Designing a nanobody against a DUF503 domain-containing protein

How can a nanobody grip a surface that is part charged helix and part exposed strand? This site, on a DUF503 domain-containing protein from an Acidimicrobiia bacterium, poses that problem. The helix presents arginines beside an aspartate, while the strand offers backbone hydrogen bonds among mostly nonpolar side chains. All structures and binding effects described here are computed predictions, with none measured.

Target sequence: MDARALEVGLRLSNVHSLKAKRSVVRHVITDLHKAFPHIGIAEVDHQDQWQRATLGLALVAQRPGMLDRVTQEITRFLDRRPDVELLSIAAAYLDPEA

Starting nanobody: QVQLVESGGGLVQAGGSLRLSCAASGFGNSIITMRWYRQAPGKEREWVAAIYVADGETYYADSVKGRFTISRDNAKNTVYLQMNSLKPEDTAVYYCNVLARPSATLIRGYWGQGTQVTVSA

Computed backbone of the complex, before any changes:
Amino acid sequence: MDARALEVGLRLSNVHSLKAKRSVVRHVITDLHKAFPHIGIAEVDHQDQWQRATLGLALVAQRPGMLDRVTQEITRFLDRRPDVELLSIAAAYLDPEA
Amino acid sequence: QVQLVESGGGLVQAGGSLRLSCAASGFGNSIITMRWYRQAPGKEREWVAAIYVADGETYYADSVKGRFTISRDNAKNTVYLQMNSLKPEDTAVYYCNVLARPSATLIRGYWGQGTQVTVSA
Repeated sequence: MDARALEVGLRLSNVHSLKAKRSVVRHVITDLHKAFPHIGIAEVDHQDQWQRATLGLALVAQRPGMLDRVTQEITRFLDRRPDVELLSIAAAYLDPEA
Repeated sequence: QVQLVESGGGLVQAGGSLRLSCAASGFGNSIITMRWYRQAPGKEREWVAAIYVADGETYYADSVKGRFTISRDNAKNTVYLQMNSLKPEDTAVYYCNVLARPSATLIRGYWGQGTQVTVSA
């Protein structure tokens, strides 16, 4: 079993209030859960900024190659959305046997 | 180090065409996605198109779908934006952006300096 945490940095276009930001972020999280039903997702930073959001994602797989594939699919899913700009993804790996 | 250089911008009349280029150097095989954004005067930057390096799949904003084509030269890390049927509302600075993996634990976006496209009525 292998696990990975992703810190995903986003910029939100055309958002001018915290209420509008929460709506966009909720939709992004909902769509991520639909596409990747087995990942954990939370907003983990920039909660008070209109045009920024940081998502924390938790992935688990049987092999590191699967984690790489799922990470690539998540990247592509976010990167093609017009409502967010993908700024960065930083990964932390957990190897239970290390 | 890494560098993105846009070219091909200019002045064109409505209905005309332009082809933008962005040469990416210093990235090696680390590029995941090559993208175009634009920023019109007084507006926020908006996404226009993307091409995914691994399989060449392309994506477009609704406002340009059917008129713009993104493509890539596999050998040179160069991305193109063919812009047809241009409208005055396409007037903007166009930015090349590259999403890349500089290390095993990081994916990051990189920006070019921009190239001006002006579409006259």

Residues are numbered sequentially along each chain, with no antibody numbering scheme. In the starting model, the binder's CDR1 and CDR2 loops face target R76, D79 and R80 on the helix, and CDR3 runs along the target strand from L86 to Y93. Each trial changes the binder and is compared with the baseline, the best design so far.

We begin with L99R/I107V in CDR3. Binder L99 rests on target L86, while binder I107 lies against target I89 and shares a backbone hydrogen bond with it. Is predicted binding stronger or weaker? Much weaker, and no reliable complex emerges. A charge in a nonpolar contact is a plausible cause, although the shorter valine may also contribute.

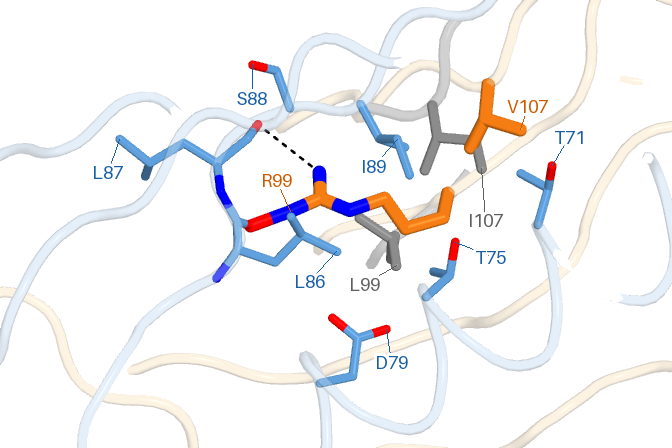
L99R/I107V near target L86 and I89, with old side chains in gray, new ones in orange and target residues in blue. Throughout, dashed lines are the polar contacts of just the one model drawn; a bond that most other predictions lack is treated as absent in the text.

T33V/D55S alters CDR1 and CDR2. Binder T33 touches and hydrogen-bonds to target D79, and binder D55 forms a salt bridge with target R76. Is this variant predicted to bind better, worse or the same? Far worse, with no convincing placement on the target. Valine lacks threonine's hydroxyl and serine lacks aspartate's charge, so either loss could be responsible.

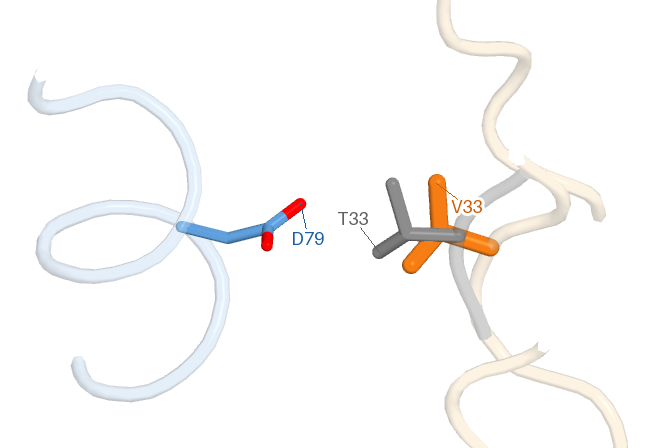
T33V beside target D79.

Y52N replaces a CDR2 ring that leans on target R76. Does it leave predicted binding intact? Yes, essentially untouched. Asparagine only grazes the arginine, which suggests that the tyrosine's contact adds little. The baseline keeps Y52.

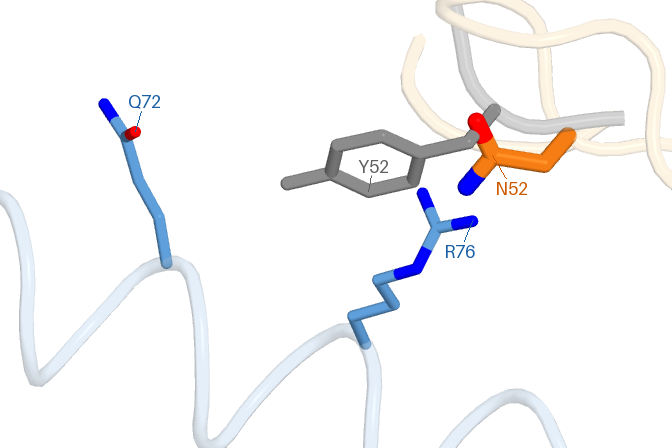
Y52N with target Q72 and R76.

R101Q removes a positive charge from a CDR3 position with no lasting target contact. Should we expect the binder to improve? Yes, an improvement is predicted, and R101Q enters the baseline. Glutamine makes no lasting contact either, so the contacts do not explain the gain. Less positive charge might suit a site bearing several arginines.

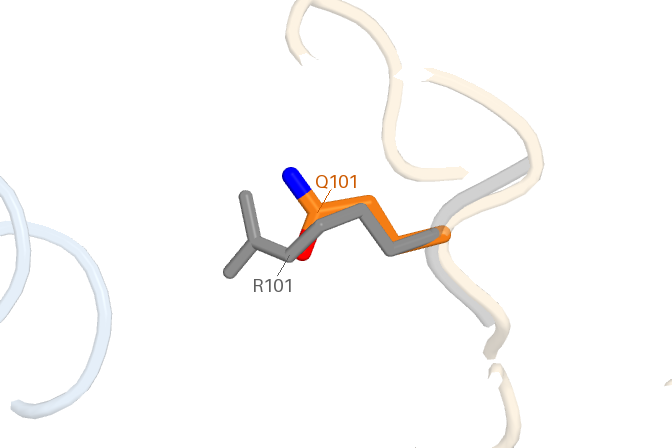
R101Q, with no target residue close enough to be drawn.

A104P changes a CDR3 residue whose backbone hydrogen-bonds to target Y93. Does the modelled binder attach better than before? No, about as before. Proline keeps that bond, and the loop apparently tolerates its rigid ring without benefiting. The baseline retains A104.

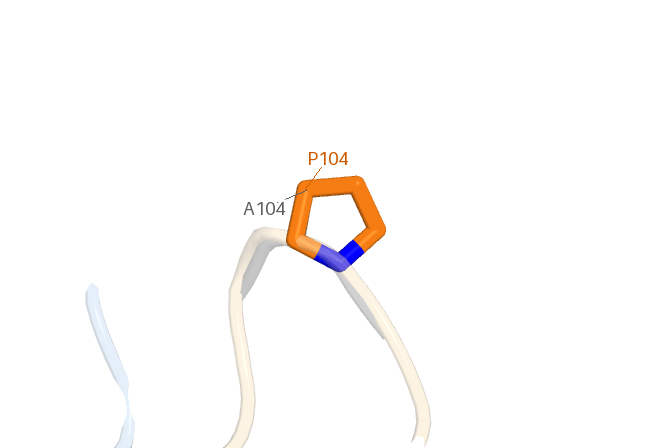
A104P, with no target residue near enough to appear.

Y52P/L106M changes the binder tyrosine against target R76 and the binder leucine against target A90. Should binding come out stronger or weaker? Weaker, by prediction. Methionine still rests on A90, while proline has no steady hold on the target. Since asparagine was tolerated at 52 with little contact, an altered CDR2 backbone or a poorer methionine fit seems likelier than the lost contact alone.

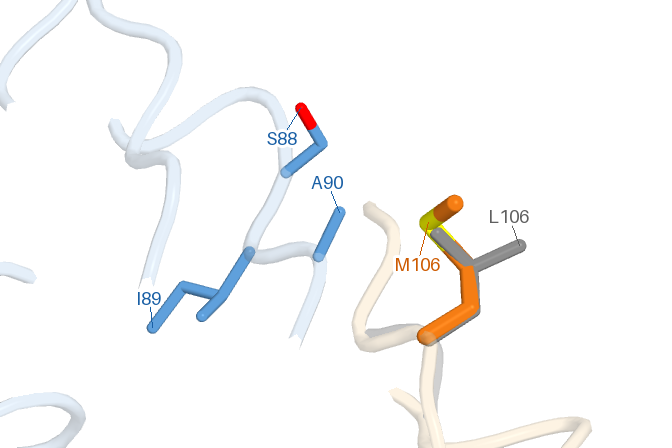
L106M beside target S88, I89 and A90.

L106E puts an acid in place of that same CDR3 leucine on target A90. Is predicted binding better, worse or the same? Worse. Glutamate leaves A90 and only brushes target I89. Alanine's methyl group offers nothing to a charge, so a nonpolar neighbor probably suits it better.

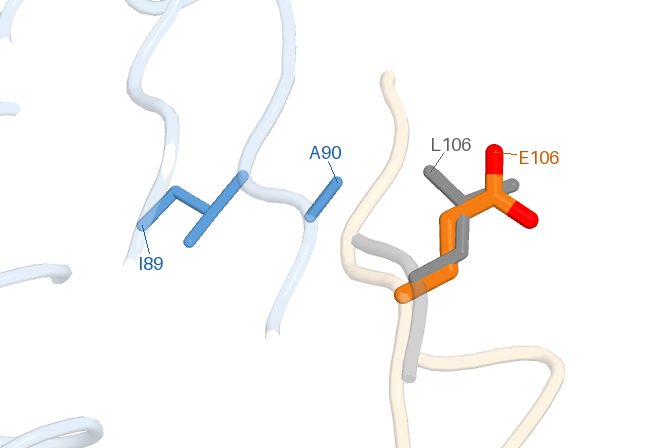
L106E with target I89 and A90.

Y52W enlarges the CDR2 ring lying on target R76. Is binding expected to survive? Yes, and it is predicted to improve, so W52 joins the baseline. Tryptophan keeps the R76 contact and also reaches target T75. Its broad face probably covers the helix more fully than tyrosine or asparagine can.

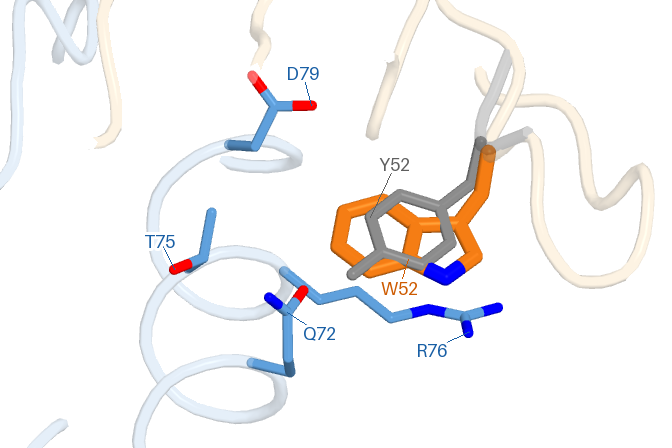
Y52W among target Q72, T75, R76 and D79.

I32S/L106Y changes a CDR1 isoleucine with no persistent target contact and the CDR3 leucine on target A90. Should we expect an improvement? No, a steep decline is predicted, and the binder finds no dependable position. Tyrosine may be too bulky beside the strand, or I32 may support the shape of its own loop. The trial cannot separate these possibilities.

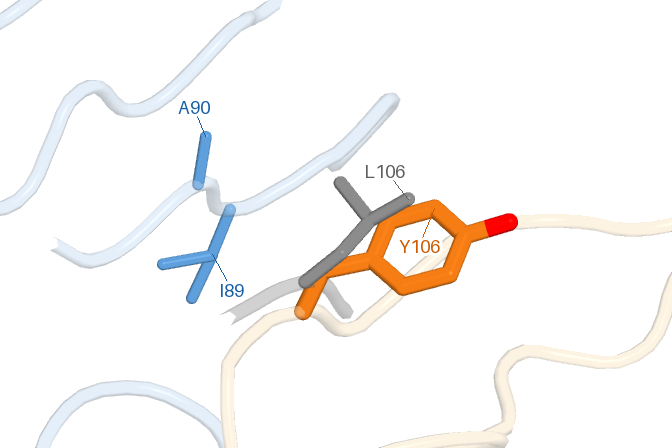
L106Y next to target I89 and A90.

W52E exchanges the binder ring on target T75 and R76 for a negative charge. Is the binder predicted to attach better? No, less well. Glutamate does form salt bridges with target R76 and R80, and binder L99 and I107 pick up nearby contacts. However, binder Y59 loses a hydrogen bond to target R76, and binder T105 leaves target Y93. Exposed salt bridges compete with water and apparently cannot make up for the tryptophan.

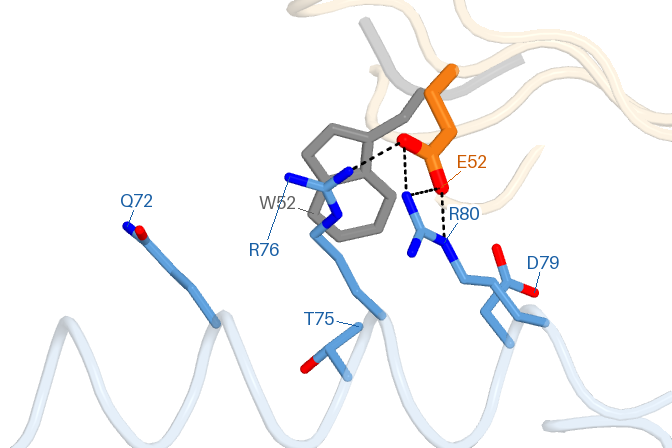
W52E facing target T75, R76 and R80.

G109E adds a side chain to a CDR3 glycine that shares a backbone hydrogen bond with target L87. Is computed binding stronger or weaker? Stronger, and E109 is carried forward. The backbone bond remains, and glutamate now packs against L87. That packing, perhaps with a less flexible loop, seems to outweigh the like charge of nearby target E85 and a loss of packing between binder R35 and target D79.

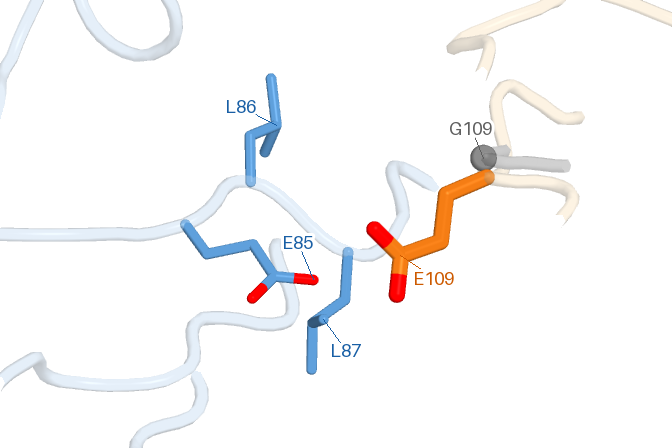
G109E alongside target E85, L86 and L87.

L99K/I107T changes the CDR3 residues lying on target L86 and I89. Does the prediction come out better, worse or the same? Far worse, with no trustworthy bound arrangement. Lysine adds charge and threonine adds a hydroxyl, probably spoiling a nonpolar patch, though their separate effects are unknown.

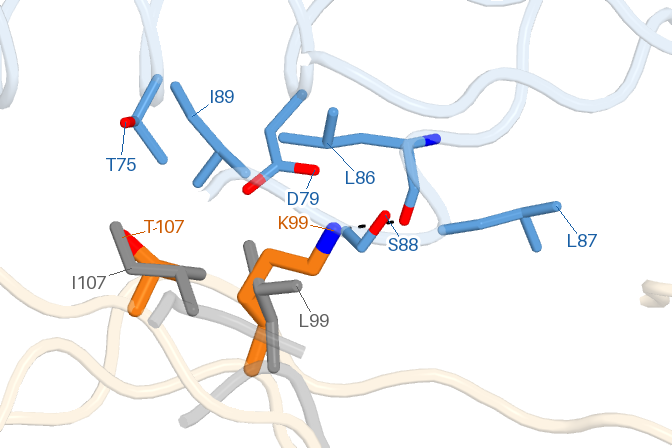
L99K/I107T near target L86 and I89.

T33Y/E57D changes the binder threonine bonded to target D79 and the binder glutamate paired with target R76. Does predicted binding stay intact? No, it is severely impaired, and the binder cannot be placed with confidence. Tyrosine may crowd D79, while aspartate keeps the charge but may fall short of R76. Either could account for the result.

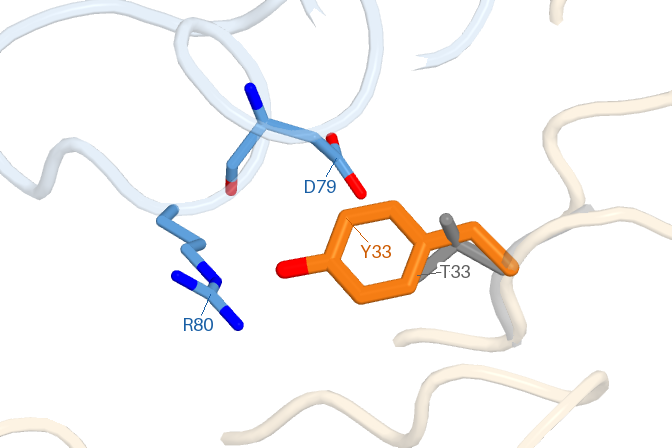
T33Y near target D79 and R80, with the variant laid onto the earlier design's pose.

W52D puts a short acid where the binder tryptophan covers target T75 and R76. Should we expect better binding? No, expect a large decline, with no reliable complex modelled. Size alone is an unlikely cause, since the similarly sized asparagine matched tyrosine. Aspartate may hold its charge too near target D79 without the reach that lets glutamate pair with the arginines.

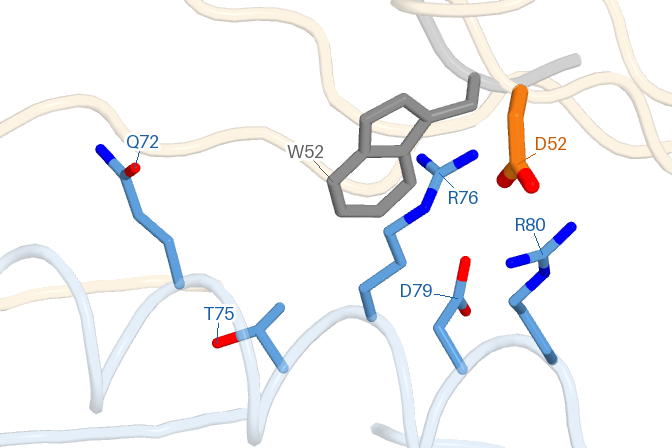
W52D among target T75, R76, D79 and R80.

L99T changes only the CDR3 leucine resting on target L86. Does the binder attach better in the prediction? No, far less well, and it has no convincing bound position. Threonine is shorter and more polar, so it probably cannot fill this nonpolar contact. The loss shows that a change at 99 can suffice, consistent with the earlier arginine and lysine variants.

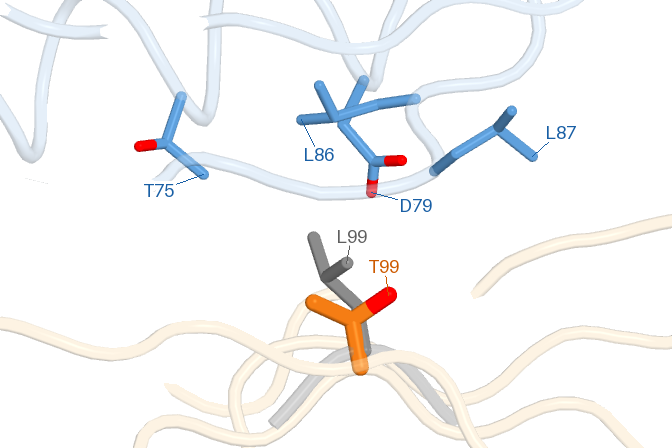
L99T near target D79 and L86, with the variant superimposed on the earlier design's pose.

T105G strips the side chain from a CDR3 residue that packs against target A91 and Y93 and bonds to A91 through the backbone. Is binding predicted to be stronger or weaker? Much weaker. The backbone bond survives, but the packing disappears, and binder R45 loses its packing on target R11 and its salt bridge with target E85. Threonine favors extended backbones, so it probably steadies this stretch as well as covering the target.

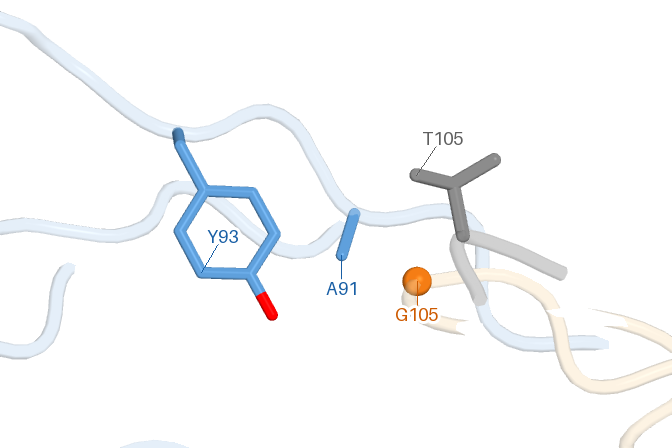
T105G beside target A91 and Y93.

Y59H shortens a CDR2 residue that both rests on and hydrogen-bonds to target R80. Is modelled binding better, worse or the same? Worse. Histidine keeps no steady contact, probably for lack of reach. Elsewhere, binder R45 again loses its side-chain contacts with target R11 and E85. Several new contacts, including a salt bridge from binder E109 to target R11, evidently do not compensate.

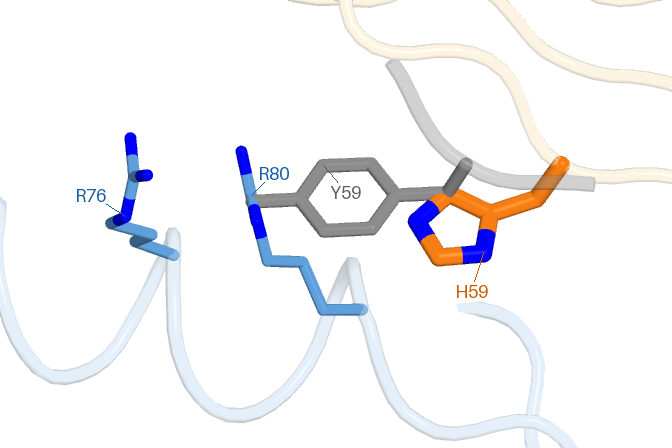
Y59H with target R76 and R80.

T33S/G56D trims the binder threonine that touches and bonds to target D79, and adds an acid at a CDR2 position with no steady contact. Is binding preserved in the prediction? Yes, and it improves, so both changes enter the baseline. Serine keeps the hydrogen bond but gives up the packing, and binder W52 now reaches D79. Binder D56 makes no lasting contact, though its charge may suit the target's arginines. Neither change can be credited alone.

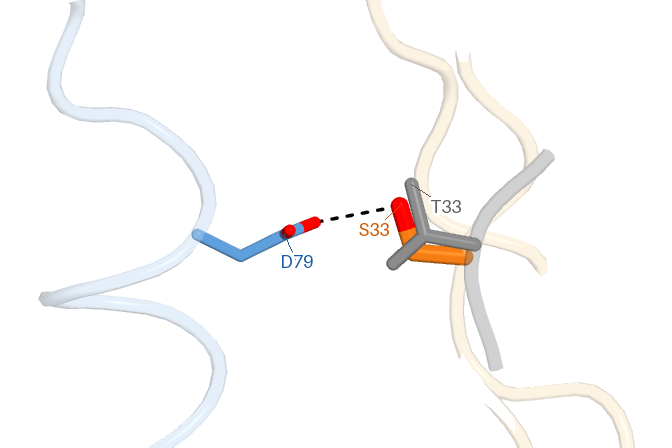
T33S beside target D79.

S33Q lengthens the CDR1 side chain that hydrogen-bonds to target D79. Should we expect the binder to improve? No, a sharp decline is predicted, with no dependable complex. Glutamine can donate hydrogen bonds but is probably too long for this space. A need for a small hydroxyl fits serine and threonine, as well as the losses in the pairs containing valine or tyrosine.

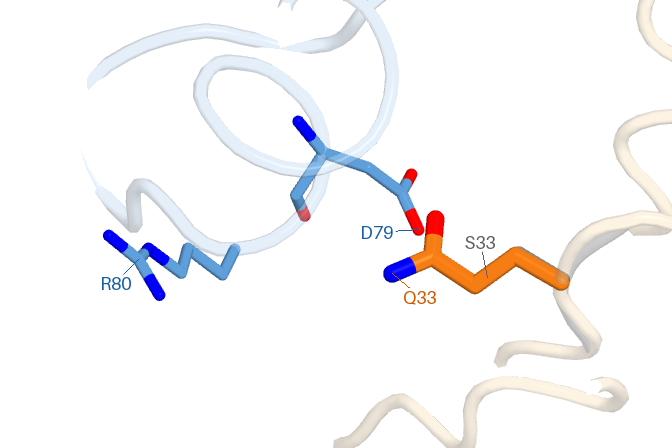
S33Q near target D79 and R80, with the variant placed on the earlier design's pose.

The best design overall carries T33S/Y52W/G56D/R101Q/G109E. It is predicted to bind far better than the starting nanobody, and its interface is modelled with confidence.

Final nanobody: QVQLVESGGGLVQAGGSLRLSCAASGFGNSIISMRWYRQAPGKEREWVAAIWVADDETYYADSVKGRFTISRDNAKNTVYLQMNSLKPEDTAVYYCNVLAQPSATLIREYWGQGTQVTVSA

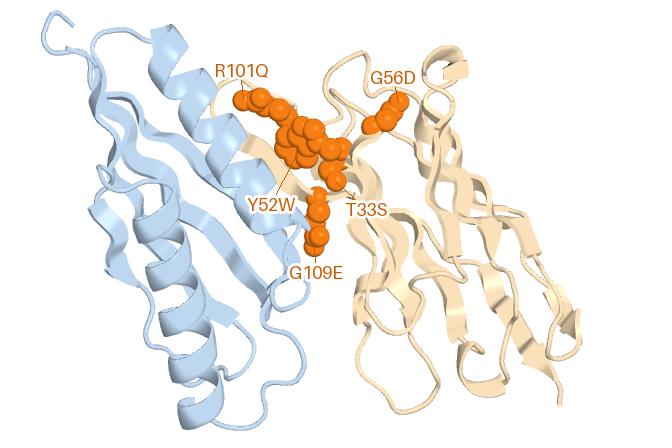
The whole final complex, with the target in pale blue, the binder in pale orange and side chains that differ from the start as orange spheres.

What does this target want from a binder? At the helix, the predictions favor a small hydroxyl at binder position 33 for target D79, tryptophan at 52 across target T75, R76 and D79, and tyrosine at 59 against target R80. Binder D55 and E57 keep their salt bridges with target R76, though neither was changed alone.

Along the strand, the predictions favor backbone pairing from binder 105, 107 and 109 to target A91, I89 and L87, supported by side-chain packing. That means leucine at binder 99 and 106, threonine at 105, and glutamate over glycine at 109. Isoleucine stays at 107, where replacements were tried only alongside changes at 99. Away from direct contact, glutamine is favored over arginine at 101. The untested binder framework completes the modelled interface, with R35 pairing with target D79, W47 on target P82, and Y37, R45 and W111 around target E85.

The predictions argue against polar or charged replacements at binder 99, long side chains at 33, glycine at 105, histidine at 59, and acids at 52 or 106. On this surface, they tend to favor keeping a close-fitting contact over trading it for a new salt bridge.